Mutating a minibinder against an SMI1 / KNR4 family protein

The target was a protein of the SMI1 / KNR4 family (SUKH-1) from Bacteroidota, possibly a single domain of it.

Target sequence: MVADKLKMQLLEYNIPQQDIDALDRFLPRDGFQFLSEEEFDGMMVFISQYEDDFGHIIPLLTDDNSNFICINGGPENHGYICYLSHDEINLNPLFKSARHLIDAVNSHQEAWDITELPPSVFDFTDLPF

Starting binder sequence: MKLTKKERRELKREFFREMYLQVASGTVTVNGKEYDIKGLTARELFELFDRLFEELVEERYNQ

Co-folded model of the target and the binder:
């Protein structure tokens, strides 16, 4: 279930309603949890302070390493999914939409985070991991 | 005392979450010590966080 603050950000950046709906129906699990309100507020401030590095990404889900699955709200790669990792800054896209992300995650319950998904599920080949 | 891989991941997760919450203030505090982060690039900040985490582990768990 998508929190109001996240939903408002997605709407502000014109993320398609179909993607918001897919996130809203998603059942979170370890490795793919929505951020708490405190985490979301803090991460939005952090990302805005480093806009030159991160552009206008919006954090959707977090994992057990405190890395983040984000959606791009900016004009380049709009609506594409990327991974914000404190180990290496590489925002190469992974999925063309939140719908594709959710489908891949739901189809692979054995993956404990996004880096464990099989490469064949991603919409792109130049992966950051 | 040594951490298991699972315990280390849990500690790192909690550490980074605490660090992100402090970034807006321009300083971070680890073990009562303040570090000024104003003016750091995102890469420099992540390198600092990684170093501080490794120092925390070494100090508490590899004595």

All structures and outcomes described here were computed by prediction, and none was measured.

The first step, R17→L in the binder's first helix, likely left complex formation unaffected. The arginine had rested against the target's E39, and the leucine touched both E38 and E39. Losing a positive charge beside these glutamates had no apparent cost, which suggests that the charge contributed little. The starting design was kept.

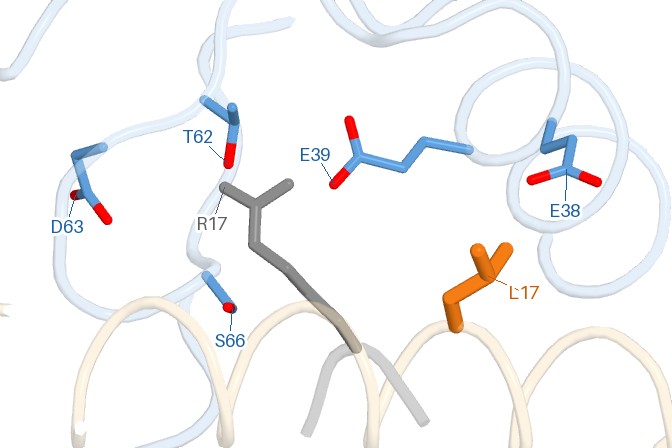
R17→L, with the old side chain in gray, the new one in orange, and target residues E38, E39, T62, D63 and S66 in blue. Only one of the repeated predictions is pictured each time, with dashes for its possible hydrogen bonds; a bond that most other predictions lack is treated as absent in the text.

With L45→M, in the second helix, the binder was predicted to perform on a par with the starting design. Methionine lay against the target's F46 and Y50 just as leucine had, a reasonable place for another flexible, greasy side chain. Elsewhere, binder R17 gained a salt bridge to target E38, while some packing on target D53 and F54 disappeared. The mutation was not carried forward.

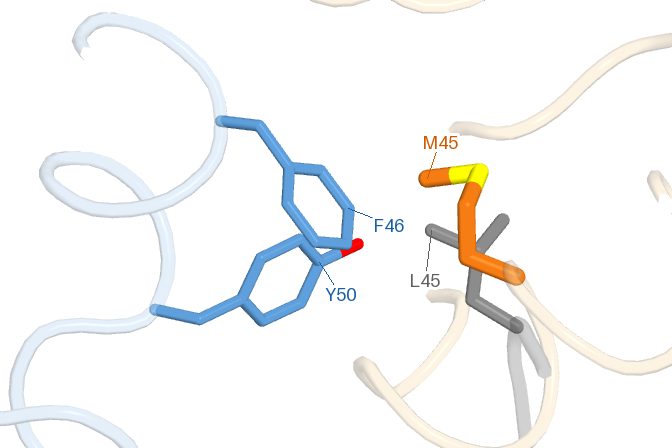
L45→M beside the target's F46 and Y50.

Next the binder was changed by A42→F/R43→A, and what followed was a large predicted impairment of binding. A42 had nestled against the target's Y50, D53 and F54, while R43 only grazed target I89. The variant could not be placed reliably on the target, leaving no new contacts to inspect. A phenyl ring may have been too big for the alanine's space, but the loss of the arginine could also have mattered. Both mutations were dropped.

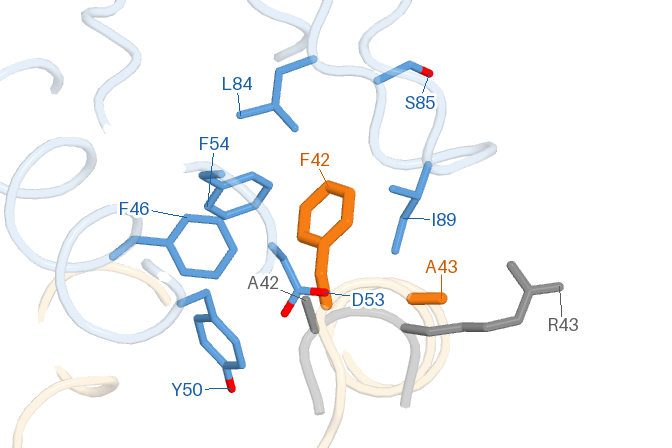
A42→F/R43→A among target residues including Y50, D53, F54 and I89.

Following L40→A, in the binder's loop, the target was expected to be bound about as well as before. This position formed a hydrogen bond to target Y50 through its backbone, which alanine could do as readily as leucine. Contacts shifted elsewhere, with binder R13 reaching the backbone of target F34 and binder L45 leaving target F46, but to no net effect. Leucine stayed.

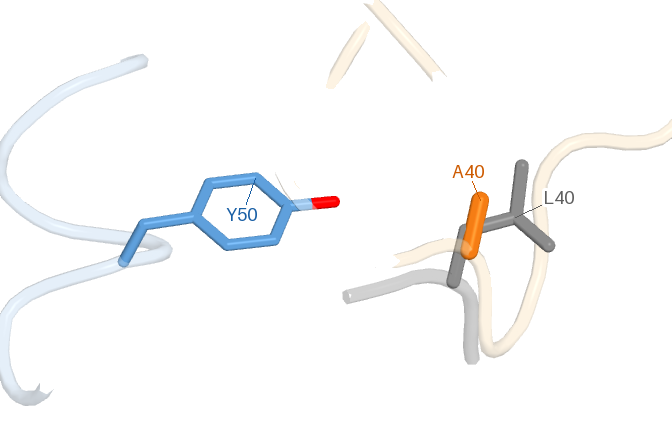
L40→A next to the target's Y50.

The verdict on Y20→M, in the first helix, was neutral for predicted binding. Tyrosine had covered the target's M43, F46 and F68, whereas methionine met G42, M43 and F46. This largely nonpolar patch seemed to accept a flexible hydrophobic chain in place of the ring and its hydroxyl. The starting design remained the best so far.

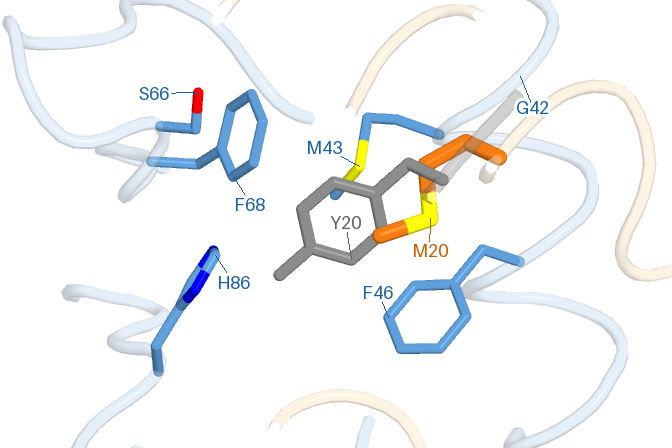
Y20→M with target residues including G42, M43, F46 and F68.

When K12→R/F46→W was made, binding was likely to be comparable. Binder K12 had only brushed target H86, and the arginine formed a hydrogen bond to the backbone of target N65. At binder position 46, tryptophan kept the phenylalanine's contacts with the target's F46, F54, L84, H86 and I89, and added S85. However, binder V23 lost touch with target F46, and binder A42 with target D53, so gains and losses may have cancelled. The pair was not adopted.

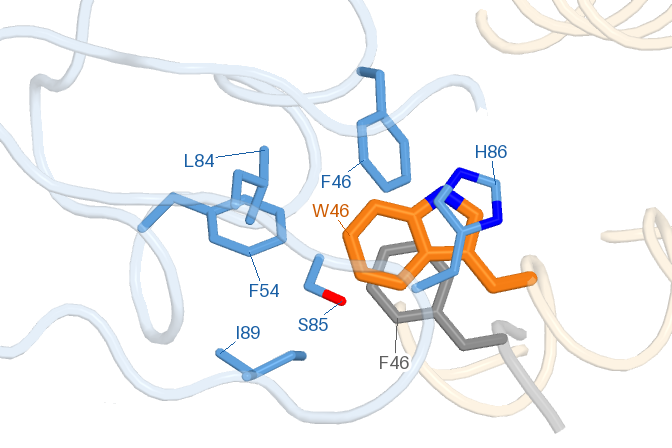
The binder's F46→W against the target's F46, F54, L84, S85, H86 and I89.

L21→P, in the first helix, likely favored complex formation. Leucine had leaned on the target's E38, while proline sat against G42, where the lack of a side chain allows a close approach. Binder R13 gained packing on target E39 and a hydrogen bond to the backbone of target F34, and binder R17 formed a salt bridge with target E38, although binder F46 lost target F54. Proline usually disturbs a helix, but here its compact ring, or a small change in helix shape, may have helped seat the neighboring residues. This became the best design so far.

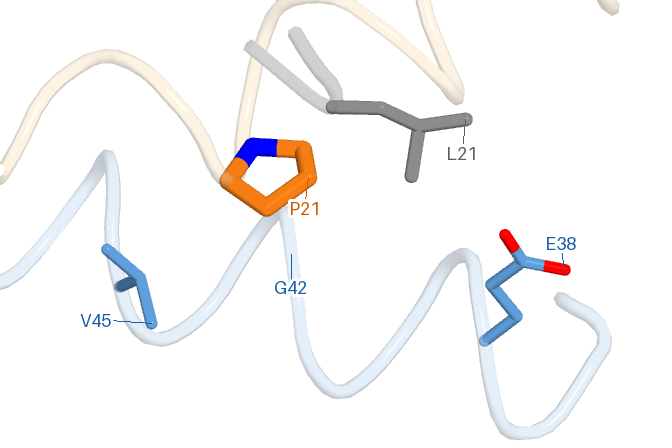
L21→P near the target's E38, G42 and V45.

The R9→H form of that design was predicted to perform on a par with it. Arginine, in the first helix, had lain against target D64 and formed a salt bridge with it. Histidine kept the packing and replaced the charge pair with hydrogen bonds to the backbone of target D63 and D64. The trade appeared even, and it was not kept.

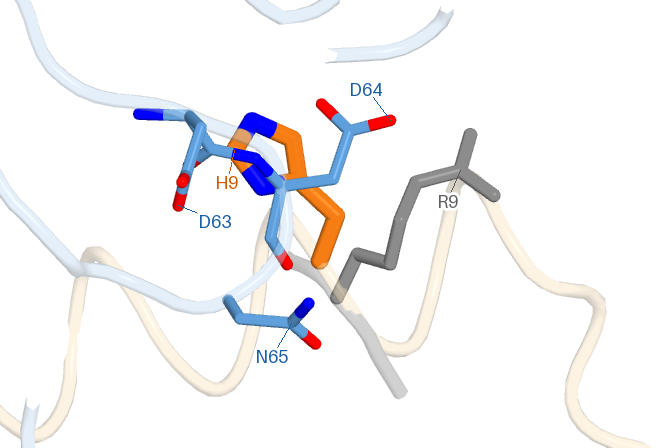
R9→H beside the target's D63, D64 and N65.

The binder was then changed by F16→S/V23→D, and modelled binding was severely impaired. F16 had rested on the target's S66 and H86, and V23 on the target's F46 and Q49. No trustworthy arrangement of the new complex emerged. Serine removed a broad nonpolar surface, and aspartate put a charge where an aromatic ring of the target had been the neighbor. Either could have been responsible, and both were discarded.

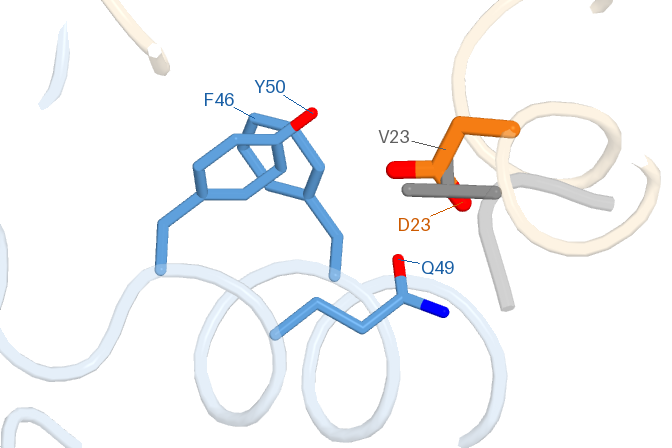
V23→D with the target's F46, Q49 and Y50.

Following R9→N, the target was expected to be bound better than by the best design so far. Asparagine stayed against target D64 and exchanged the salt bridge for a hydrogen bond to that residue's backbone. Binder K12 lost its contact with target N65, and binder R13 its bond to target F34. A short, neutral amide may fit this target loop particularly well, though histidine had also reached the backbone without benefit, so the contacts do not fully explain the gain. N9 was carried forward alongside P21.

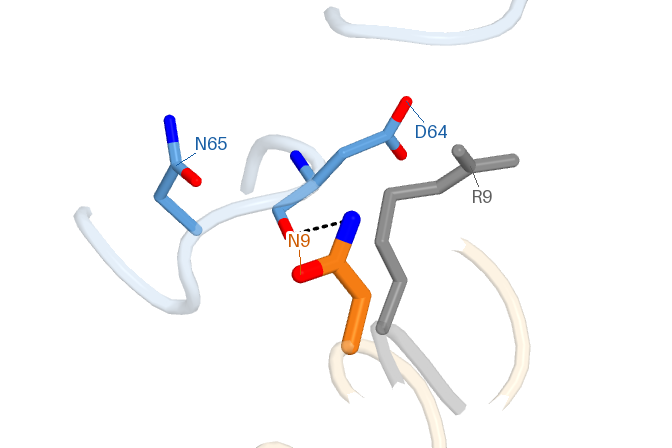
R9→N beside the target's D64 and N65.

For F16→L/F46→W, the computed verdict was stabilizing for binding. Binder F16 had pressed on target H86, whereas leucine only skimmed S66 and H86. At binder position 46, tryptophan retained the target's F46, H86 and I89 and extended to L84 and S85. Binder R43 also gained a hydrogen bond to the backbone of target D87, while binder Y20 and V23 lost target F68 and F46, respectively. The smaller leucine may have made room for the larger ring around H86, but this step alone could not divide the credit. Both mutations entered the best design so far.

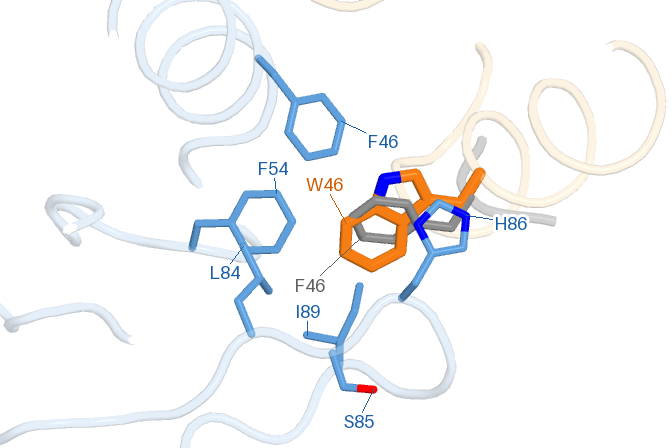
The binder's F46→W surrounded by the target's F46, F54, L84, S85, H86 and I89.

When L16→W was made, binding was likely to be poorer. Tryptophan packed against target H86, which leucine had hardly reached, so an added contact did not mean a better design. Binder W46 already lay against that histidine, and another bulky ring may have crowded the site. Leucine was retained.

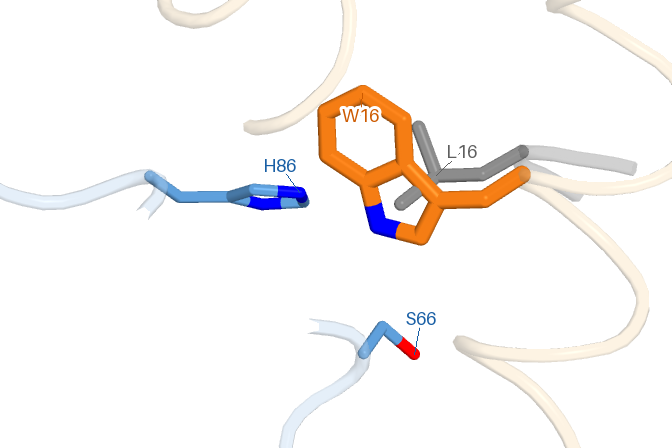
L16→W near the target's S66 and H86.

A24→I, in the first helix, likely made no difference to complex formation. Alanine had been just within reach of the target's V45 and Q49, and isoleucine settled against Q49. Extra hydrocarbon against a polar glutamine probably offered little, and alanine stayed.

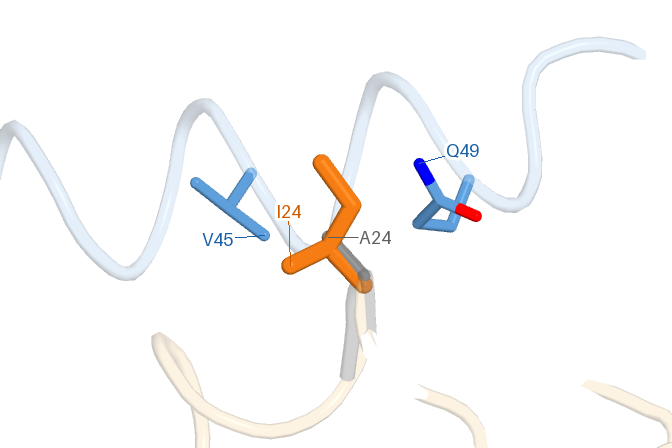
A24→I beside the target's V45 and Q49.

The W46→F form was predicted to perform worse than the best design so far. Phenylalanine touched target F54 but gave up L84 and S85, and binder R43 lost its hydrogen bond to target D87. Binder V23 regained target F46, evidently without making up the difference. This reversal isolated the tryptophan's value in the current design, plausibly from its wider coverage of the target's L84 to I89 stretch. Since it had brought no gain when paired with K12→R, its benefit may depend on the surrounding binder residues. W46 was kept.

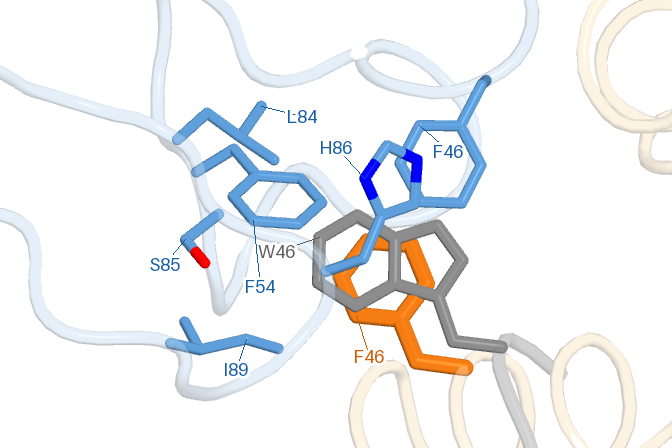
The binder's W46→F with the target's F46, F54, L84, S85, H86 and I89.

Changing the binder by L45→W led to a large impairment of predicted binding. Leucine had contacted both F46 and Y50 of the target, while tryptophan kept only F46. The effects spread across the interface: binder W46 lost target I89, and binder N9 swapped its bond to the backbone of target D64 for one to S66. New packing by binder K12 and V23 did not compensate. Given that methionine had been tolerated here, the large rigid ring probably pushed the binder out of position. The mutation was dropped.

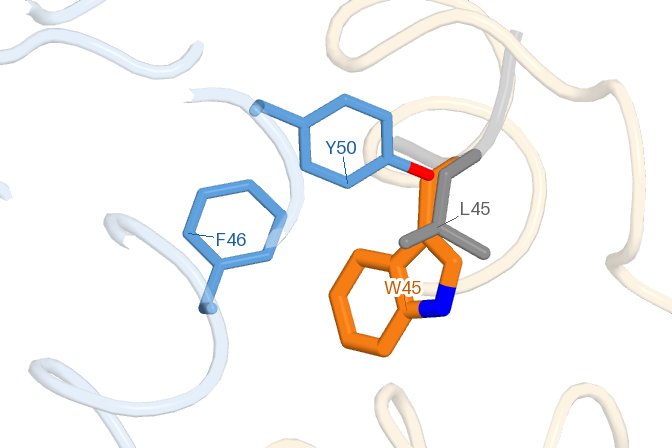
L45→W next to the target's F46 and Y50.

Following K12→I/L45→Q, the target was expected to be bound far worse than by the best design so far. K12 had made only glancing contact with the target's S66 and H86, while L45 sat on the aromatic rings of target F46 and Y50. The prediction gave no dependable placement for the variant. A polar amide against those rings is the more obvious suspect, but the mutations were not tested separately. Neither was kept.

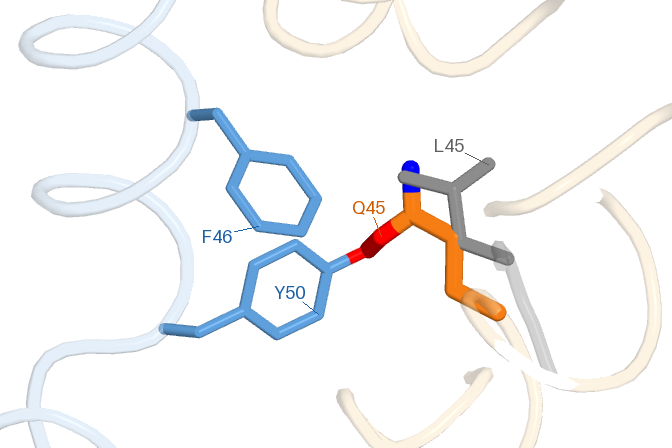
L45→Q with the target's F46 and Y50.

The verdict on R17→N/E47→A was neutral for modelled binding. Arginine had touched the target's E38 and E39, and asparagine reached only E39. Binder position 47, in the second helix, had no consistent contact with the target in either form. Binder R43 lost its hydrogen bond to target D87 at no apparent cost, suggesting that this bond was not essential. The pair was not adopted.

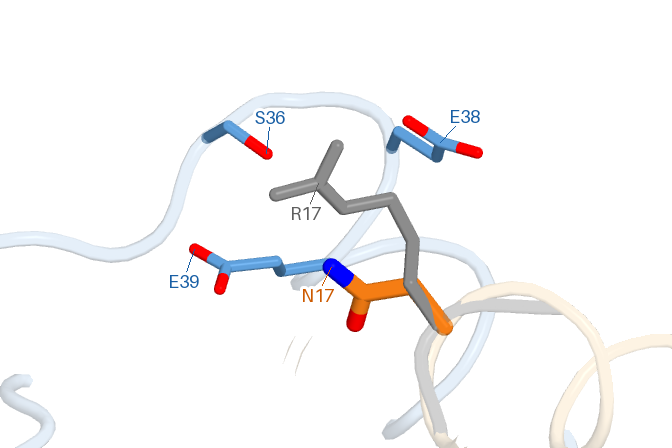
R17→N near the target's S36, E38 and E39.

The best design overall carried R9→N/F16→L/L21→P/F46→W. It was predicted to bind far better than the starting design, and its interface was modelled with confidence.

Final binder sequence: MKLTKKERNELKREFLREMYPQVASGTVTVNGKEYDIKGLTARELWELFDRLFEELVEERYNQ

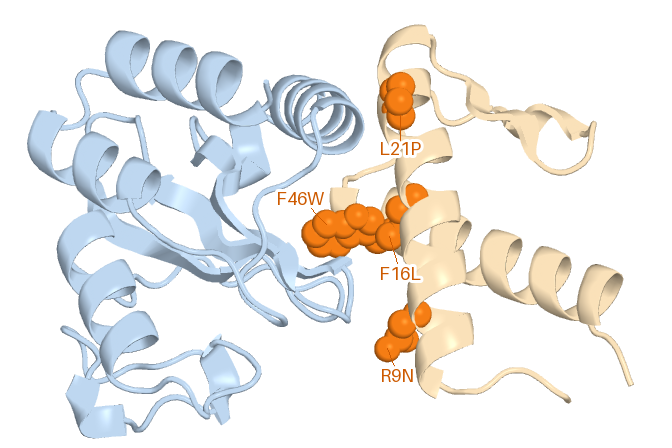
The whole final complex, with the target in pale blue, the binder in pale orange, and the side chains that differ from the start as orange spheres.

The predictions favored a binder that covered the target's nonpolar surface with side chains of well-matched size. On the binder's second helix, that meant tryptophan at 46, spanning target F46 and the L84 to I89 stretch, and a medium-sized hydrophobic residue at 45, leucine or methionine, against target F46 and Y50. A small alanine at 42 sat against target Y50 and F54, and the binder's loop reached Y50 through the backbone at 40.

On the binder's first helix, the predictions favored asparagine at 9 by the backbone of target D64, proline at 21 against target G42, and leucine over tryptophan at 16 when W46 was present. Either tyrosine or methionine served at 20, over target M43 and F46. Binder positions 17, 24 and 40 tolerated the substitutions tried, and positive charge at 9 or 17 appeared unnecessary despite the acidic target residues nearby.

The clearest thing to avoid was tryptophan at binder position 45, followed by tryptophan at 16 alongside W46. Bulk at 42 and polar or charged residues at 16, 23 and 45 also looked risky, although each of those warnings came from a pair of mutations.